# Editing an antibody Fv against pyridoxamine 5'-phosphate oxidase

The binder covers a helix near the target's N-terminus, neighbouring strands and an exposed loop, a surface that mixes charged and nonpolar side chains. The target is pyridoxamine 5'-phosphate oxidase from Acidimicrobiales, possibly a single domain of it. All structures and binding effects here come from prediction, not from experiment.

Target: MSIEVPISQLPDELARREFGYLVTVGDDARAHVIALRTRVVRGADGAVVLRFETGSGRASRNVAGRPTVTVVFPPVELPHTEAGDMTLIVDGVARIADGSIDDALDVTPTWAVLHRAAPPLDPPSTSPSSSSSPS

Starting Fv: VH: EVQLLESGGGLVQPGGSLRLSCAASGLTISSYYTTWVRQAPGKGLEWVSGISGGRGSTYYADSVKGRFTISRDNSKNTLYLQMNSLRAEDTAVYYCAKEGLGGRRLAYWGQGTLVTVSS VL: DIQMTQSPSSLSASVGDRVTITCRSSQGISYSLAWYQQKPEKAPQSLIYAASFLQSGVPSRFSGSGSGTDFTLTISNLQPEDFATYYCQQYYGRVYTFGGGTKVEIK

Predicted complex (target, then binder):
């Protein structure tokens, strides 16, 4: 199950998500994944920007050669959600933040989705509330 | 464009009942958290009630719990507030307001409908 | 419920002034804070969301800042159309709450 998230709504989606997994890819085609606290900042012209303080030279080197990245935010409990908690997946373009040696990356989001694996099929039941059709 | 239009306000005696409606266009209200917010004359804003998208979980301010019922009719794309056992302090302009995906800020507001409760 | 304390309750200012309005929550709300503008006999209008992001169509002389418990709305170069009442609102919890409002009046 996937629900596209408009970029302008990302600050609200991120307000309760303490950290995310930043995925970068180097020339060896290997994903480098690190867990980082995320700060939502207002960039130039009011754009939504995600700032990560990586402390990782590998993330910076990967971004220098391949700036397209993905950030995966684990599910969190949100008020008023009917579908339960979902993973937030954000694709974006990263760059090394101004004045940073290799401690901070700014990610400009390009696409975002809420995602959850399909529920498993239930076996048939005698309860009216648990009946389901396999497909 | 999103539009929200309230109706059903009027003059009612204490203890009486009234049903407010909010007709929505430019959105499907069953997909979003929608709310009622009221403002007594010369006073600030007070959240009254909300209903979630999807299955429609309902939430109420303590001041109206047990007396007011929020509901929606998806076929008419309309939000309702059933107000029973009305009191003088319920006198206010009632706004409906809508949140975006994920149920957050109140981005869109109707123009409001006046409810006056007096003997 | 999360209480929102807004100050000042009113202020007088002249066109061209810079004004600052503050809002404090009784507990941490991250940046789940909105600002609304309301003119007399009109519905509130969304101004700022997520503490610092301008709603589409809002002039850049409006800015917001803060996180956690302390938040600020700033209006630079106050214009005649900016004389209105301003409300903050938390949307962190299931129950929303508003600040008491700040009326900005012509000096």
């Amino acid at each position: 199950m996937s629900i596209e998230v408009p970029i302008s709504q990302l600050p609200d989606e991120l307000a309760r998500r303490e950290f995310g997994y930043l995925v970068t890819v180097g020339d060896d085609a290997r994903a480098h994944v690190i867990a980082l606290r995320t700060r939502v900042v207002r960039g130039a012209d009011g754009a939504v920007v995600l700032r990560f303080e990586t402390g990782s030279g590998r993330a910076s080197r990967n971004v220098a050669g391949r700036p397209t990245v993905t950030v995966v935010f684990p599910p969190v409990e949100l008020p008023h959600t009917e579908a339960g908690d979902m993973t937030l997946i954000v694709d974006g373009v990263a760059r090394i933040a101004d004045g940073s040696i290799d401690d901070a990356l700014d990610v400009t989001p390009t696409w975002a989705v809420l995602h959850r694996a399909a529920p498993p099929l239930d076996p048939p039941s005698t309860s009216p509330s648990s009946s389901s059709s396999p497909s | 464009e999103v539009q929200l239009l309230e109706s059903g306000g009027g003059l009612v005696q204490p203890g009486g009942s009234l049903r407010l409606s909010c007709a929505a266009s430019g959105l499907t209200i069953s997909s979003y958290y929608t709310t009622w917010v009221r403002q007594a004359p010369g006073k600030g804003l007070e959240w009254v009630s909300g209903i979630s998208g999807g299955r429609g979980s309902t939430y109420y301010a303590d001041s109206v719990k047990g007396r007011f019922t929020i509901s929606r009719d998806n076929s008419k794309n309309t939000l309702y507030l059933q107000m029973n056992s009305l009191r003088a302090e319920d006198t206010a302009v009632y706004y409906c307001a809508k949140e975006g995906l994920g149920g957050r800020r109140l981005a869109y507001w109707g123009q409001g409908t006046l409810v006056t409760v007096s003997s | 419920d999360i209480q929102m304390t807004q100050s000042p309750s009113s202020l007088s200012a002249s066109v061209g002034d810079r004004v600052t309005i503050t809002c404090r929550s009784s507990q941490g709300i991250s940046y789940s804070l909105a600002w609304y503008q309301q003119k007399p006999e009109k519905a509130p209008q969304s101004l700022i969301y997520a503490a610092s992001f301008l709603q589409s169509g809002v002039p850049s002389r409006f800015s917001g800042s803060g996180s956690g418990t302390d938040f600020t709305l700033t209006i630079s170069n106050l214009q005649p159309e900016d004389f209105a009442t301003y409300y903050c609102q938390q949307y962190y919890g299931r129950v929303y709450t508003f600040g008491g409002g700040t009326k900005v009046e012509i000096k």

H: and L: mark the binder's heavy and light chains, each numbered sequentially; unprefixed residues belong to the target. Each design is compared with the reference, the best so far, which is initially the starting Fv.

## L:Y31K

L:Tyr31, in CDR-L1, hydrogen-bonds to the Pro11 backbone and lies against Pro11, Ala15 and Val40. With lysine, the design is predicted to bind much more weakly. No reliable pose emerges, probably because a flexible, charged chain covers this nonpolar patch poorly.

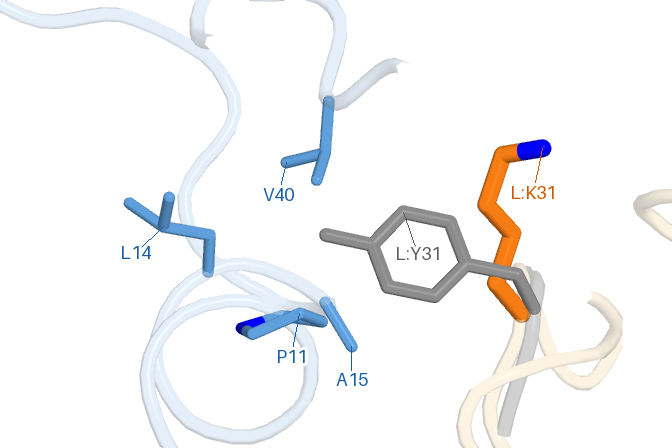
L:Y31K on the reference pose near Pro11, Ala15 and Val40, with the old side chain gray, the new orange and target residues blue. Throughout, dashed lines are the polar contacts of just the one model drawn; the text follows the consensus of the predictions, so the two can differ.

## L:S52Q/G93P

L:Ser52 in CDR-L2 grazes Arg42, while L:Gly93 in CDR-L3 brushes Arg16, Pro79 and His80. Predicted binding is far weaker, and the pose becomes uncertain. The slight original contacts do not explain this; proline may distort CDR-L3, but neither edit is isolated.

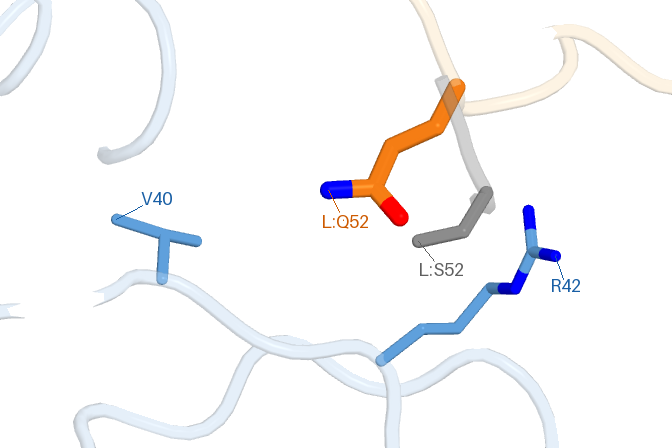
L:S52Q beside Val40 and Arg42.

## L:R94T

L:Arg94 rests on Pro79 and His80 and bonds to the latter through its backbone. Threonine leaves predicted binding about the same, so the reference stays. It keeps those contacts, suggesting that arginine's charge is dispensable. Elsewhere, H:Ser52 and H:Ser57 lose their hydrogen bonds to Glu82, and H:Leu101 leaves Ile3.

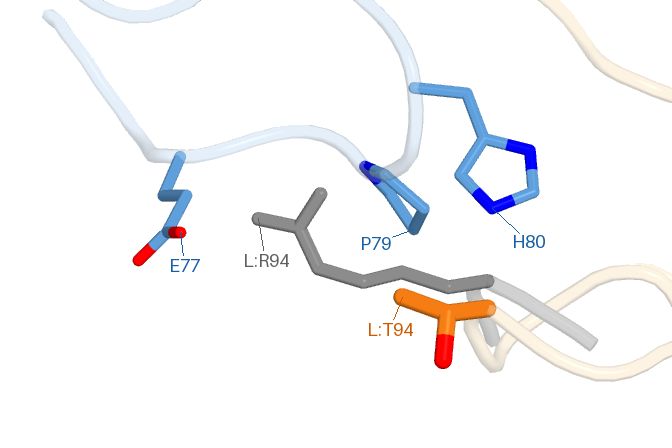
L:R94T near Pro79 and His80.

## H:R55G/L101G

H:Arg55 in CDR-H2 holds Glu82 through packing, a salt bridge and a backbone hydrogen bond; H:Leu101 in CDR-H3 contacts Ile3. This design is predicted to bind much more weakly and has no dependable pose. Two glycines remove side-chain contacts and may also loosen both loops.

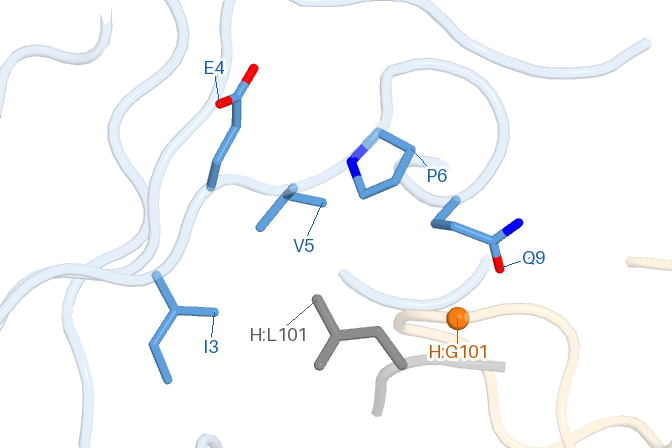
H:L101G near Ile3, Val5 and Pro6.

## L:Y92W/R94K

L:Tyr92 lies against Arg16 and forms a backbone hydrogen bond with it, while L:Arg94 meets Pro79 and His80. The pair is predicted to bind more tightly and becomes the reference.

L:Trp92 keeps the Arg16 contacts and also reaches Ala15. L:Lys94 retains only the backbone bond to His80, and H:Leu101 again leaves Ile3. The broader indole ring plausibly supplies the gain, although it is not tested alone.

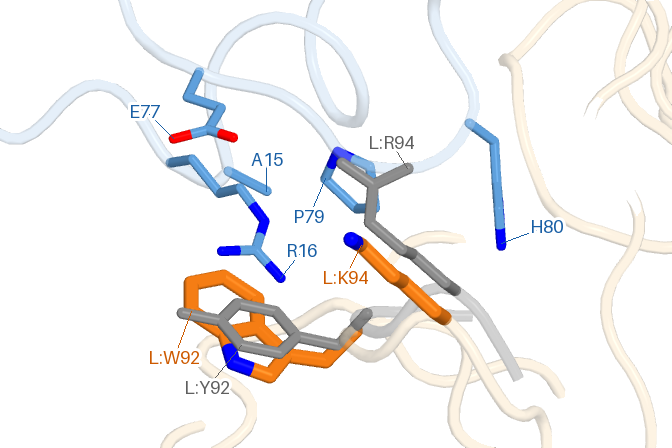
L:Y92W/R94K with Ala15, Arg16, Pro79 and His80.

## H:Y33I/G103S

H:Tyr33 in CDR-H1 sits against His80, and H:Gly103 in CDR-H3 skims Gln9 and Asp12. Predicted binding is essentially unchanged, and neither edit is kept. Isoleucine still meets His80, while the new serine contacts and hydrogen-bonds to Asp12. H:Ser52 loses its Glu82 bond, so gains and losses may cancel.

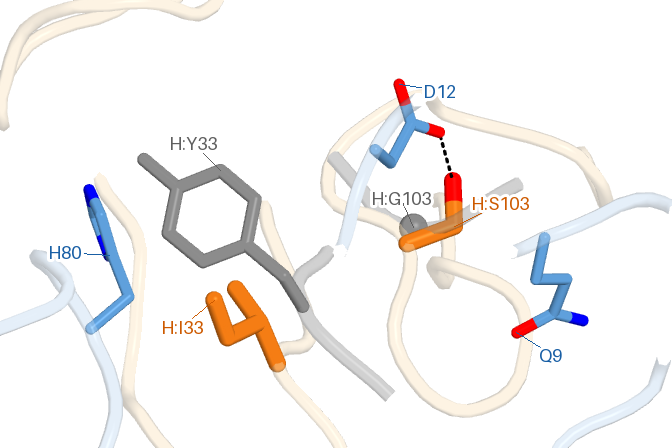
H:Y33I/G103S near Gln9, Asp12 and His80.

## H:R55E/L:F53L

In this reference H:Arg55 simply leans on Glu82, and L:Phe53 in CDR-L2 nestles among Pro11, Val40, Arg42 and Val48. Much weaker binding is predicted, with no trustworthy pose. Glutamate could repel Glu82, and leucine could fill the ring's site poorly; either might suffice.

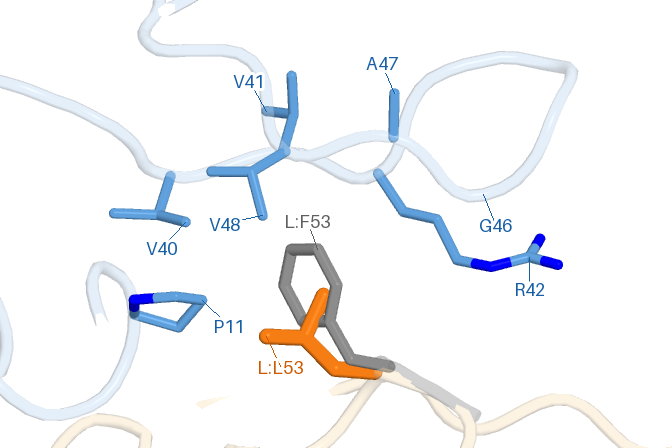
L:F53L on the reference pose among Pro11, Val40, Arg42 and Val48.

## H:G103S/L:S32E

H:Gly103 lies just within reach of Gln9 and Asp12, and L:Ser32 in CDR-L1 grazes Ala15. The design is predicted to bind more weakly.

Serine again bonds to Asp12, glutamate presses on Ala15, H:Arg104 gains Pro79, and H:Ser52 loses its Glu82 bond. Since the serine was tolerated alongside H:Y33I, suspicion falls on placing a carboxylate against a nonpolar residue on an acidic helix.

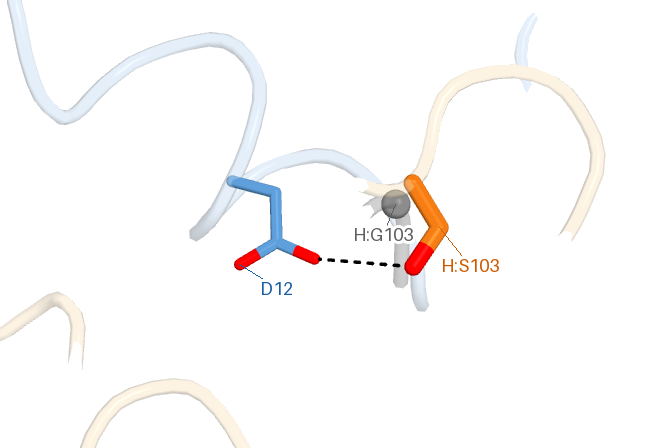
H:G103S beside Asp12.

## H:R105I/L:W92S

H:Arg105 in CDR-H3 forms a salt bridge with Asp12, and L:Trp92 covers Ala15 and Arg16. Replacing both weakens predicted binding sharply and leaves the pose unresolved. Losing a charge pair and a broad ring could each contribute.

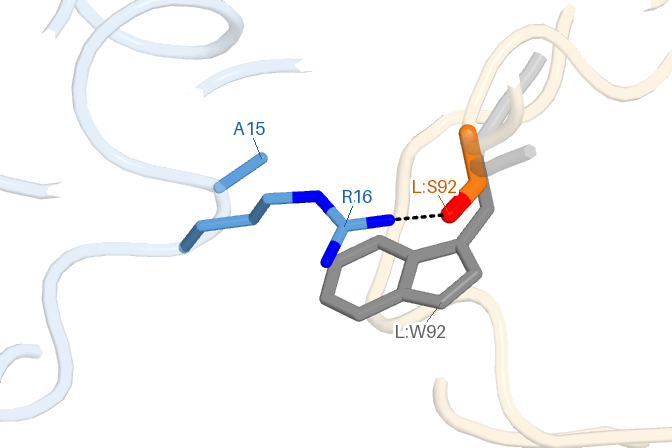
L:W92S near Ala15 and Arg16.

## L:F53I

L:Phe53 contacts Pro11, Val40, Arg42 and Val48. With isoleucine as the sole edit, the Fv is predicted to bind far more weakly. No credible pose remains. Hydrophobicity alone seems insufficient: a flat ring probably spans this site better than a branched chain, consistent with the earlier leucine design.

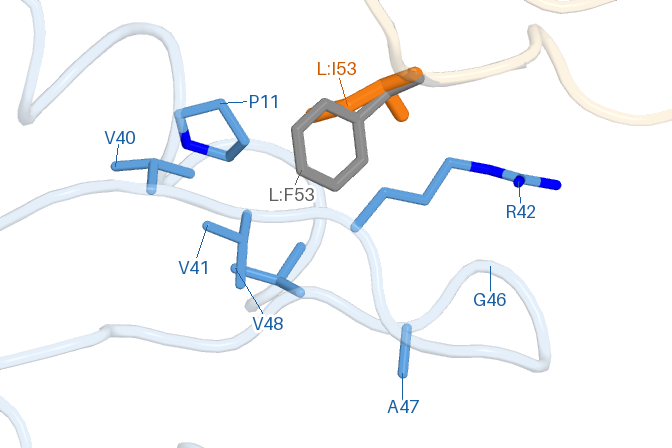
L:F53I on the reference pose among Pro11, Val40, Arg42 and Val48.

## H:R104I/L:Y31K

H:Arg104 bonds to the Asp12 backbone but sits near the like-charged Arg16. L:Tyr31 now bonds to the backbones of both Pro11 and Ala15, and covers them and Val40. The prediction is much weaker binding.

Isoleucine rests on Asp12, while L:Lys31 merely brushes Val40. L:Lys94 gains Pro79, and H:Ser52 loses its Glu82 bond. Given the cost of L:Y31K alone, the missing tyrosine could account for the result.

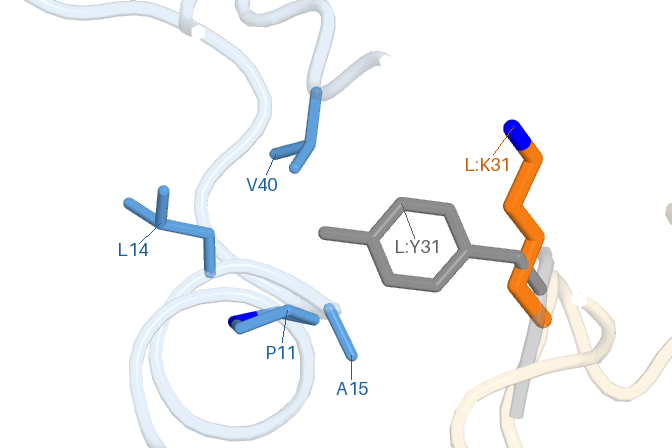
L:Y31K near Pro11, Ala15 and Val40.

## H:G102L

H:Gly102 in CDR-H3 makes only glancing contact with Ser8, Gln9 and Asp12. The leucine design is predicted to bind more tightly and takes over as the reference.

Leucine reaches Val5, Glu13 and Leu114, and H:Arg104 gains a salt bridge with Glu13. This single edit probably helps by covering nonpolar surface that glycine cannot reach, with the new charge pair possibly adding to it.

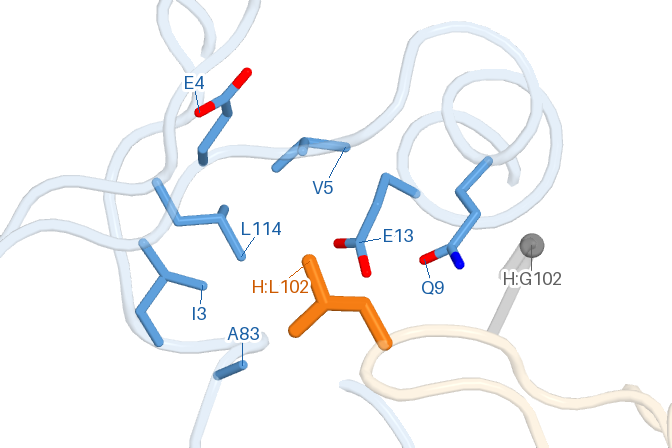
H:G102L near Val5, Glu13 and Leu114, with the old binder laid onto the new pose.

## H:Y33Q/L:Y91T

H:Tyr33 contacts His80, while L:Tyr91 in CDR-L3 lies against Asp12 and hydrogen-bonds to it. Predicted binding drops steeply, and no convincing pose is found. Threonine is probably too short to reproduce the Asp12 bond. Glutamine may also suit His80 less well than the nonpolar bulk of tyrosine or isoleucine.

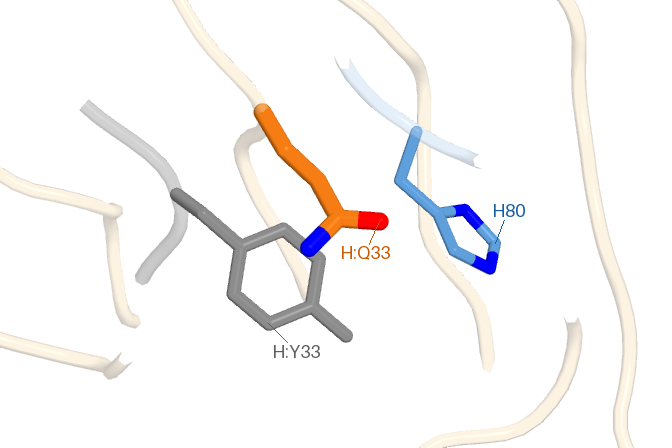
H:Y33Q beside His80.

## H:S57G/L:S52F

H:Ser57 in CDR-H2 has no persistent target contact at this stage, and L:Ser52 makes a backbone hydrogen bond with Arg42. Tighter binding is predicted, making this the new reference.

Glycine likewise makes no lasting contact, whereas phenylalanine keeps the backbone bond and adds packing against Arg42. An aromatic face suits arginine's flat, charged group and is the likelier contributor, though the edits are not separated.

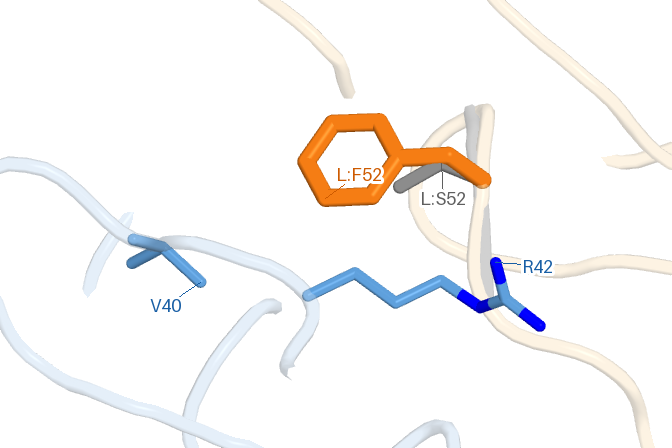
L:S52F beside Val40 and Arg42.

## H:Y59V/L:Y31D

H:Tyr59 in CDR-H2 lies against His80, and L:Tyr31 bonds to Pro11 and Ala15 while covering them and Val40. The pair is predicted to bind much more weakly. Valine scarcely reaches His80, and aspartate holds no stable contact. Like lysine, it appears unable to replace the ring, though valine may share the cost.

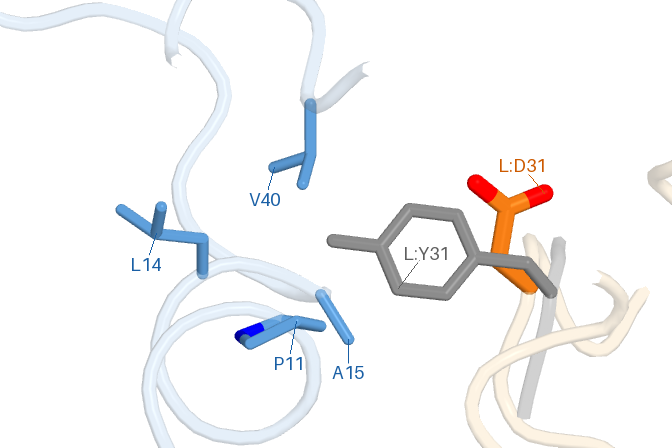
L:Y31D near Pro11, Ala15 and Val40.

## The resulting Fv

The best design carries H:S57G/G102L and L:S52F/Y92W/R94K. It is predicted to bind much more tightly than the starting Fv, with a confidently modelled interface. Here H:Leu102 contacts Leu114 and, like H:Gly103, forms a backbone bond with Gln9.

Final Fv: VH: EVQLLESGGGLVQPGGSLRLSCAASGLTISSYYTTWVRQAPGKGLEWVSGISGGRGGTYYADSVKGRFTISRDNSKNTLYLQMNSLRAEDTAVYYCAKEGLLGRRLAYWGQGTLVTVSS VL: DIQMTQSPSSLSASVGDRVTITCRSSQGISYSLAWYQQKPEKAPQSLIYAAFFLQSGVPSRFSGSGSGTDFTLTISNLQPEDFATYYCQQYWGKVYTFGGGTKVEIK

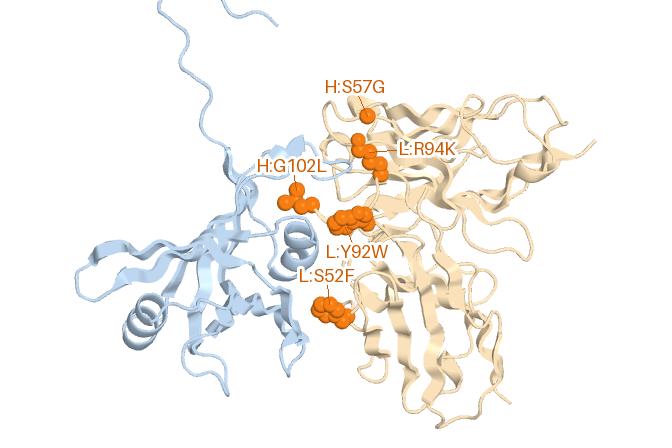
The final complex, with the target pale blue, the binder pale orange and side chains that differ from the start as orange spheres.

## What the predictions favor

The predictions favor aromatic rings over the patch formed by Pro11, Ala15, Val40 and Val48. L:Tyr31 and L:Phe53 have the clearest support, since a single edit at either is very costly. Leucine at H:102, reaching Leu114, is the one gain isolated to a single edit. L:Trp92 against Arg16 and L:Phe52 against Arg42 also look favorable, though each arrives with a second edit.

The helix's acidic residues have complementary partners worth keeping: H:Arg105 and L:Tyr91 for Asp12, and H:Arg104 for Glu13. H:Arg55 meets Glu82, while H:Tyr33, H:Tyr59 and L:Tyr96 surround His80. L:94 is more permissive, keeping its backbone bond as arginine, threonine or lysine.

The modelled results argue against charged residues at L:31 and branched aliphatic ones at L:53. On the weaker evidence of paired edits, they also discourage glutamate at L:32 or H:55, proline at L:93, and small side chains at L:91 or L:92.